Researcher: This site on a cyanobacterial chemotaxis signal transduction protein mixes hydrophobic side chains with charged residues and exposed backbone. How can a 74-residue minibinder cover the greasy parts while satisfying the polar groups beside them?

The target sequence: MEQEFFHIELTKSVHIAVPLTQTAEVLTVEASELCPIPGVAPALLGVVNQRGRLLWMVDLEYLLGLQPTHSSKRRRSPALVVNWLPDESEDQEAEYHLGCLTSHLRGIVACQAKDISPVPPRLEQRMHQFFSAWIHPPGYSLLKLNVEAIFTAVQLYSSPTSMALL

The starting binder: MNEFEKMVKKLIEEIEKGWKNGSPEEVQKVIRKFQEKPPPPESIEEKKKKIDEYFDDNDDDGRRRRRRRRRRRR

Structure prediction before any mutation:
């Protein structure tokens, strides 16, 4: 059976696959639209107006440890909105959405189950928690994103101690 | 003031209140509250159509394509 993913590319040629079922939409974010929110995890850059609702935006490159700071100051950035429906939700219609800033939106790829393998054994510990598989569509090798891990990290890393100064 | 600005002000106030209580758990709850969104009734085919429409007007790094008749999308 064929599985479909959205292919995004981050800095340092990191190629990521997000299950298409957990891909809500693609968009471009203008730097001027991003409203920073104090007191949250460093990777949470702020919120944008998504058709009258707040959408949290995460710097995925920073979260994964690919960049030490939020040094990229693009006027316009491509973004992928991911979604996650928690298993413990009593309201089955409520799901979480999160915008992930990327370097490139590469489009949809398909992969057969036989072309999915475990994550690389020497993946750095910080990155290892965010990926669940290594997938090999024709001509590509992509890290399959653990979308739940992204949501969990941005909720938990707002510790006063880990963010230095209160 | 518009509705987005009101929502942002409320979000900031709730985060400040969470930190005044010295509780990371309260701040986490505020973040989760503002992540929830009713699911749209979208099939995979609807998502693919919207993705294709995005790339009609934008390149892969988020820049708008030059305005002209679409003859080169392959």
């Amino acid at each position: 059976m064929e599985q479909e993913f959205f292919h995004i590319e981050l800095t340092k040629s990191v190629h990521i696959a997000v299950p298409l079922t957990q891909t809500a939409e693609v968009l471009t974010v203008e730097a001027s639209e991003l409203c920073p929110i104090p007191g949250v995890a460093p990777a949470l850059l702020g919120v944008v107006n998504q058709r009258g609702r707040l959408l949290w935006m995460v710097d995925l490159e920073y979260l994964l440890g690919l960049q030490p700071t939020h040094s990229s100051k693009r006027r316009r950035s491509p973004a992928l909105v991911v979604n996650w429906l928690p298993d413990e939700s009593e309201d089955q219609e409520a799901e979480y959405h999160l915008g992930c800033l990327t370097s490139h939106l590469r489009g949809i790829v398909a992969c057969q189950a036989k072309d999915i393998s475990p994550v690389p054994p020497r993946l750095e510990q910080r990155m290892h928690q965010f990926f669940s598989a290594w997938i090999h569509p024709p001509g590509y090798s992509l890290l399959k994103l653990n979308v739940e891990a992204i949501f969990t990290a941005v909720q938990l890393y707002s510790s006063p101690t880990s963010m230095a100064l209160l | 003031m518009n509705e987005f600005e009101k929502m942002v002000k409320k979000l900031i106030e709730e985060i400040e209140k969470g930190w005044k209580n010295g509780s990371p758990e309260e701040v986490q709850k505020v973040i989760r509250k503002f992540q929830e969104k009713p699911p749209p009734p979208e099939s995979i085919e609807e998502k693919k159509k919207k993705i294709d429409e995005y790339f009609d007007d934008n390149d892969d790094d988020g820049r708008r394509r030059r305005r002209r008749r679409r003859r080169r999308r392959r």

Modeller: Its first two helices lie against target I37, L54, W56 and Y96, and its third against target F6, L105 and I108. All structures and effects here are predicted, and none comes from a binding measurement.

Researcher: What do the binder changes W19L and Q35M do?

Modeller: They give a predicted gain and become the template. In helix 2, M35 trades glutamine's hydrogen bond to target Q155 for packing, while keeping its contacts with target W56, Y96 and F151 and its backbone bond to H97. Methionine plausibly suits that aromatic setting. In helix 1, L19 touches target Y157 instead of G39 and S158 to P160. Either change could be responsible.

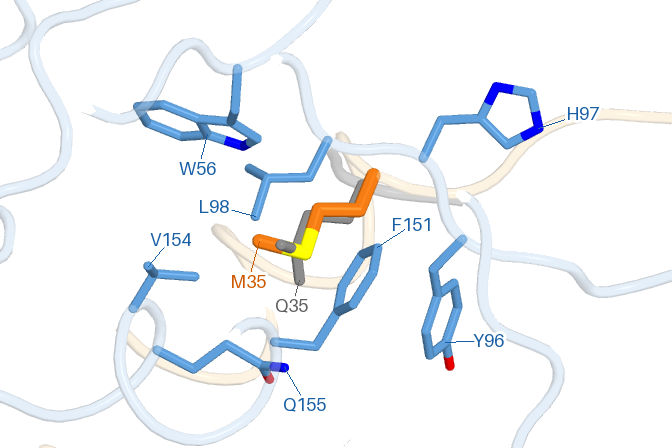
Q35M among target W56, Y96, H97 and F151, with the old side chain gray, the new one orange and target residues blue. Dashes in these pictures mark polar contacts in a single prediction; only those that persist from model to model count as bonds in the text.

Researcher: And K47A with I51L, in helix 3?

Modeller: Predicted affinity is lower. Binder K47 hydrogen-bonds to the backbone of target L20, T21 and T23, which alanine's side chain cannot do. Leucine, though as hydrophobic as isoleucine, loses the packing on target F6 and I108, so shape may matter there.

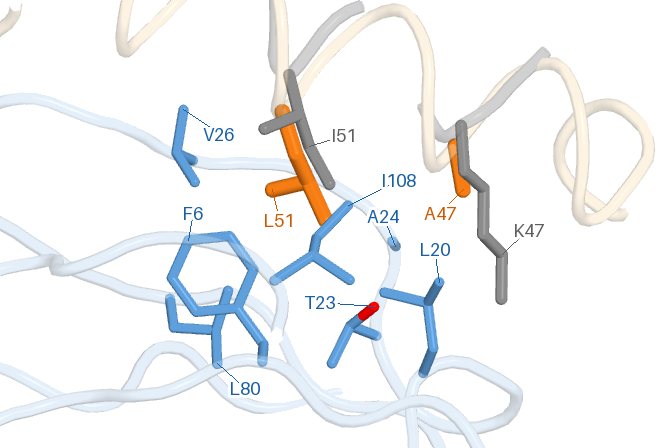
K47A and I51L with target F6, L20, T23 and I108.

Researcher: What about P24L and K48M?

Modeller: The pair is expected to hurt. Binder M48 still packs against target L20 and I108, but has no charge for the salt bridge to target E4. In helix 2, L24 loses proline's contact with target Y157, another possible cost.

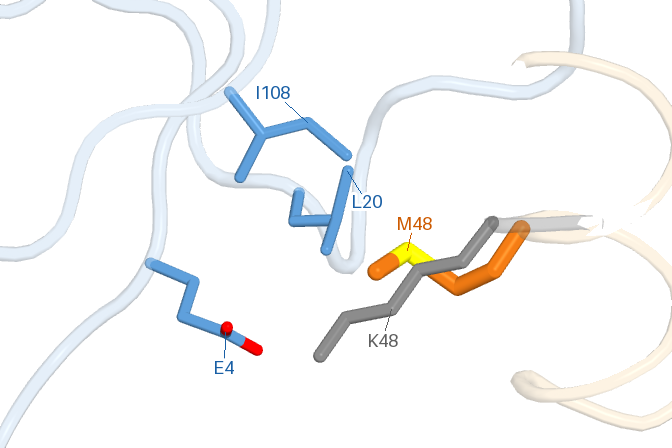
K48M beside target E4, L20 and I108.

Researcher: How does F4E with D61H fare?

Modeller: Predicted affinity holds steady. In helix 1, the glutamate keeps only target N49 from a patch that includes V47 and L54. In the tail, H61 loses the bonds to target R74 and H104. Binder V8 and L11 pick up target L54 and V47, which may compensate.

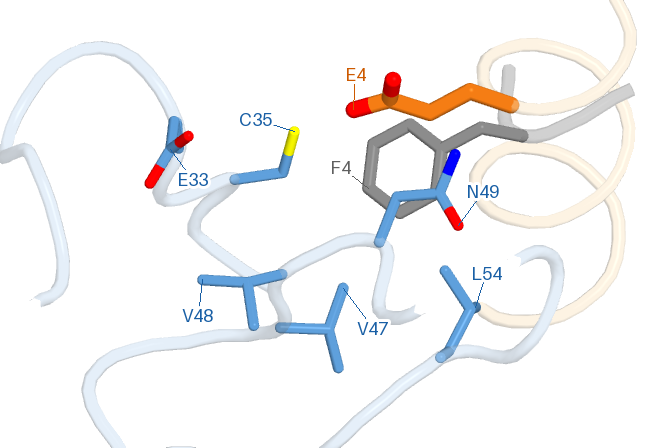
F4E near target V47, V48, N49 and L54.

Researcher: Next, L11F and K37E?

Modeller: That is a large predicted loss, which the contacts do not readily explain. Binder F11 touches the same target I37, L54 and W56 as leucine, and E37, in the loop after helix 2, even gains a salt bridge to target R53. The ring might crowd helix 1, or the acid might sit poorly near target E95.

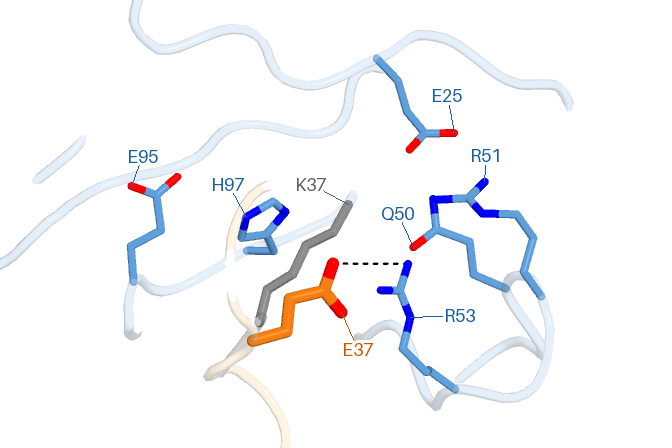
K37E with target R53, E95 and H97.

Researcher: What happens with I12L and K37R?

Modeller: Little changes in predicted affinity. In helix 1, L12 packs on target I37 as isoleucine does. Binder R37 adds hydrogen bonds to target Q50 and the L54 backbone, but brings its positive charge close to target R53, perhaps cancelling the benefit.

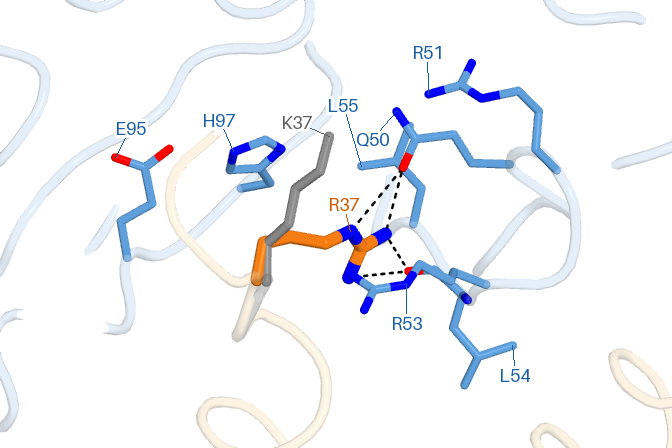
K37R near target Q50, R53 and L54.

Researcher: And K37A with Y54F?

Modeller: The prediction is about level with the template. Binder A37 retains the backbone bond to target E95 and the contact with H97, so neither needs lysine. In helix 3, F54 loses the hydroxyl's bond to target T28 but still covers V26, L27 and L105, suggesting that the ring matters more.

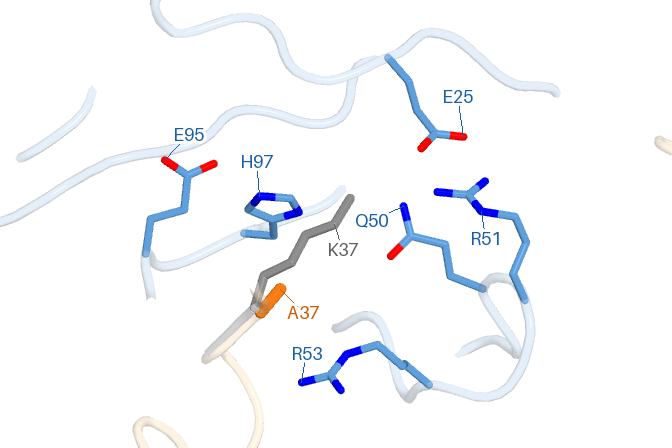
K37A beside target E95 and H97.

Researcher: What of I12R and L19I?

Modeller: They are expected to make little difference. Binder R12 still lies against target I37, presumably through its carbon chain, and hydrogen-bonds to the target P36 backbone. Binder I19 keeps target Y157 and adds G39.

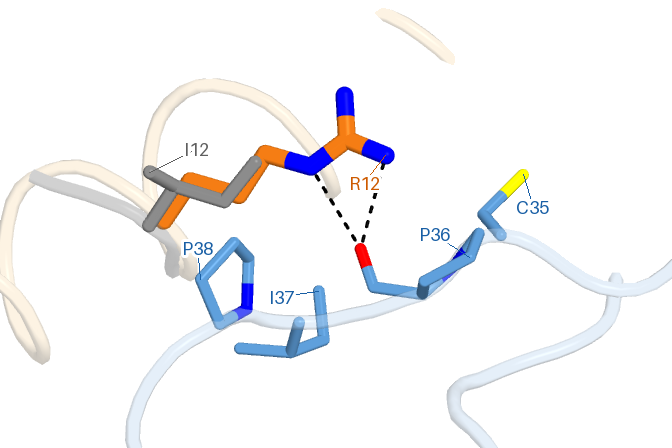
I12R alongside target P36 and I37.

Researcher: How about P38V and K47E?

Modeller: Predicted affinity falls, and the binder shifts on the target. Its V38 loses proline's packing on target R53, while E47 cannot donate lysine's hydrogen bonds to the target backbone. Binder K48 also comes away from target E4, L20 and I108. Both variants replacing K47 show predicted losses, though neither isolates it.

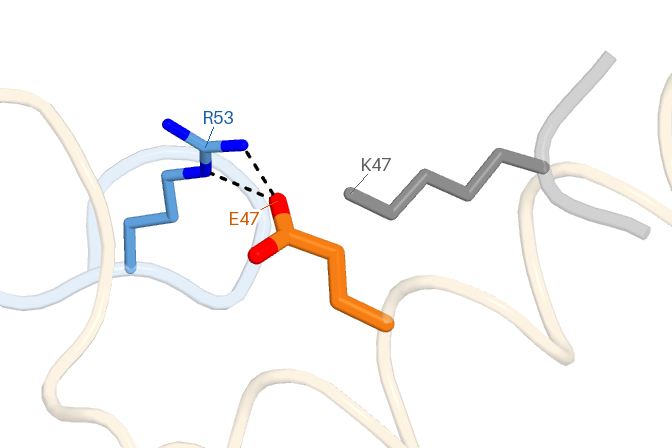
K47E with target R53, the old binder superimposed on the new pose.

Researcher: What does M35I with D61L give?

Modeller: Predicted affinity is much lower. Binder I35 loses target F151 and Q155, and the backbone bonds from binder 35 and 37 to target H97 and E95 disappear. Branching near the backbone may disturb that pairing. Binder L61 swaps its polar bonds for contact with target T28, but D61H sheds those bonds without a net predicted loss, so suspicion falls mainly on position 35.

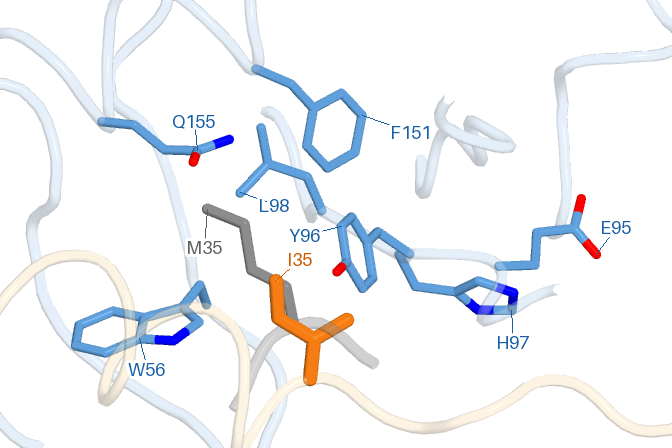
M35I among target W56, Y96, H97 and F151.

Researcher: And E36G with K37Q?

Modeller: There is no clear predicted gain or loss. Binder G36 only grazes target Y96, where glutamate packs against it. Binder Q37 keeps the backbone bond to target E95 and reaches R53 and the L54 backbone. On this template, the loop seems to rely more on its main chain than on these side chains.

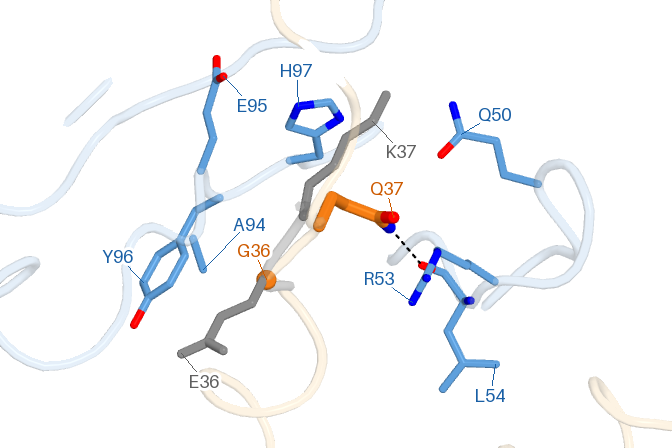
E36G and K37Q with target R53, L54, E95 and Y96.

Researcher: What about M35H and K48G?

Modeller: Together they are expected to hurt badly. Binder H35 stays among target W56, Y96 and F151, but is more rigid and polar than methionine. Binder G48 gives up both the salt bridge to target E4 and the packing on L20 and I108, and glycine may also loosen helix 3. The cost cannot be divided between them.

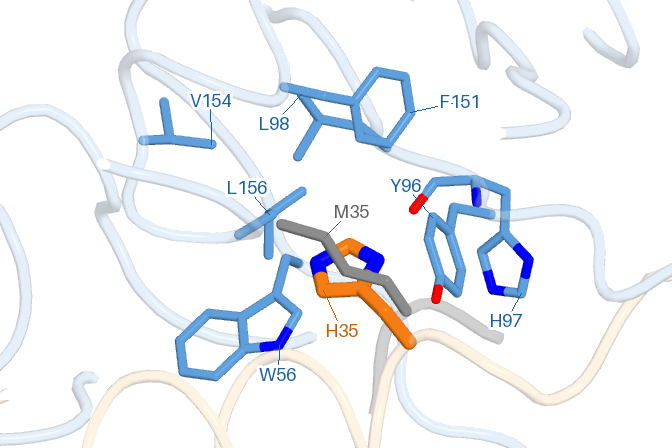
M35H with target W56, Y96, L98 and F151.

Researcher: How do P39W and I44R fare?

Modeller: Predicted affinity is higher, and this variant becomes the template. Binder P39 has no lasting contact, whereas tryptophan lies against target Q50, R51 and R53, and its broad ring is generally a good partner for arginine. In helix 3, R44 exchanges packing on target L20 and T21 for a salt bridge to target E4. Binder K37 also gains a hydrogen bond to target N83. Either change, or both, may be helping.

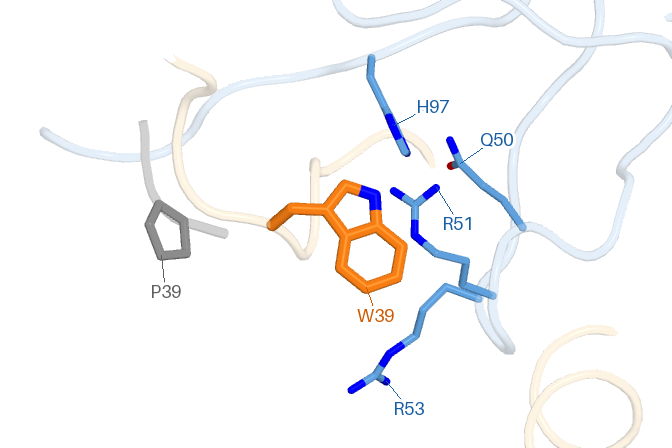
P39W beside target Q50, R51 and R53, the old binder superimposed on the new pose.

Researcher: On that template, what do I15V and K37Q do?

Modeller: They bring a predicted loss. Binder K37 now has that bond to target N83 and a salt bridge to target E95, and glutamine keeps neither. This could explain why the earlier template tolerates K37Q better. However, the smaller V15 in helix 1 may contribute, despite gaining contact with target V40.

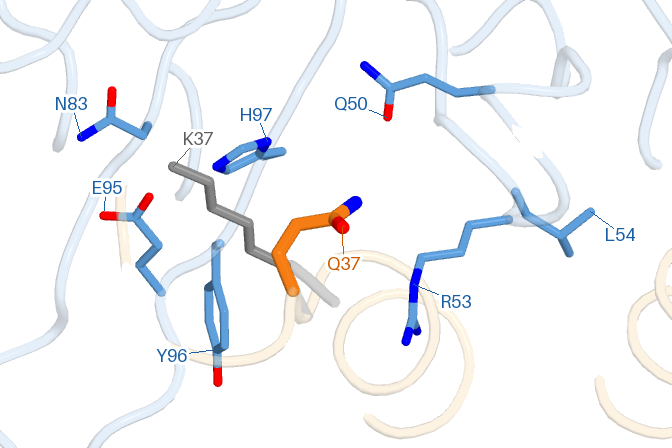
K37Q near target N83, E95 and H97.

Researcher: And M7N with D60Y?

Modeller: Predicted affinity barely moves. In helix 1, N7 keeps target L54 but loses R53. Binder Y60 loses the backbone bond to target L105 and the salt bridge to R106, and its tail neighbours release target T28, R76 and H104. New contacts from binder F4 and I51 may offset this, or the tail may contribute little.

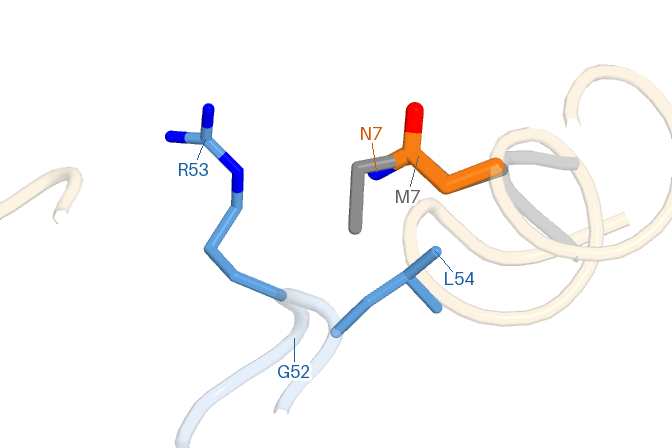
M7N with target G52, R53 and L54.

Researcher: What about V8L with D60Y?

Modeller: The expected effect is neutral. In helix 1, the longer L8 packs on target C35. Here Y60 rests on target L105 and bonds to its backbone, but the R106 salt bridge and the neighbouring tail bonds are again missing, which suggests they are dispensable.

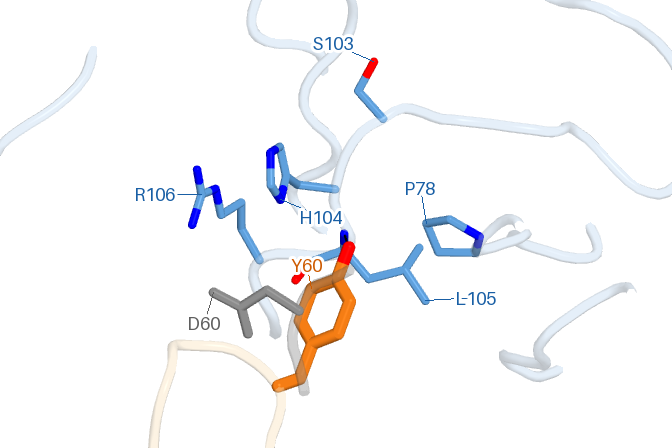
D60Y near target H104, L105 and R106.

Researcher: Which design comes out best overall?

Modeller: The template carrying W19L, Q35M, P39W and I44R. Its predicted affinity is higher than the starting binder's, and its interface is confidently modelled.

Its sequence: MNEFEKMVKKLIEEIEKGLKNGSPEEVQKVIRKFMEKPWPPESREEKKKKIDEYFDDNDDDGRRRRRRRRRRRR

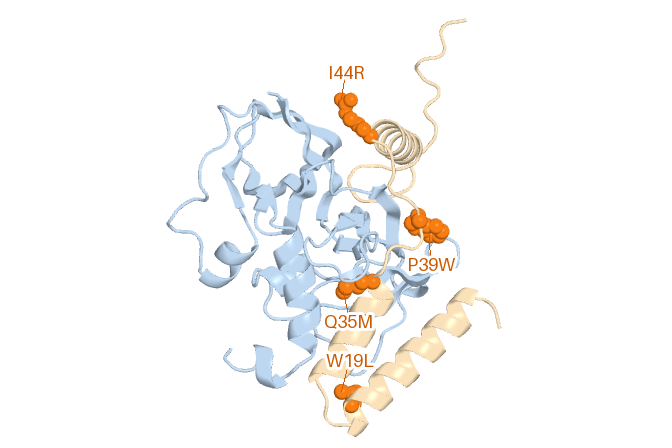
The final complex, with the target pale blue, the binder pale orange and side chains that differ from the start as orange spheres.

Researcher: So what does this target want from a binder?

Modeller: The predictions favor hydrophobic packing flanked by well-placed polar groups, though paired changes make each position's role an inference. At binder 35, they favor flexible methionine against target W56, Y96 and F151, with the backbone at 35 and 37 bonded to target H97 and E95. They also favor binder L11 on target I37, L54 and W56, and W39 against target R51 and R53, with lysine kept at 37 alongside it.

In helix 3, the favored arrangement has binder R44 and K48 facing target E4, K47 bonding to the target backbone around T21, I51 on target F6 and I108, and an aromatic ring at 54. Binder positions 12, 36 and 60 look more forgiving. The predictions argue against removing the lysines at 47 or 48, placing isoleucine or histidine at 35, or combining L11F with K37E.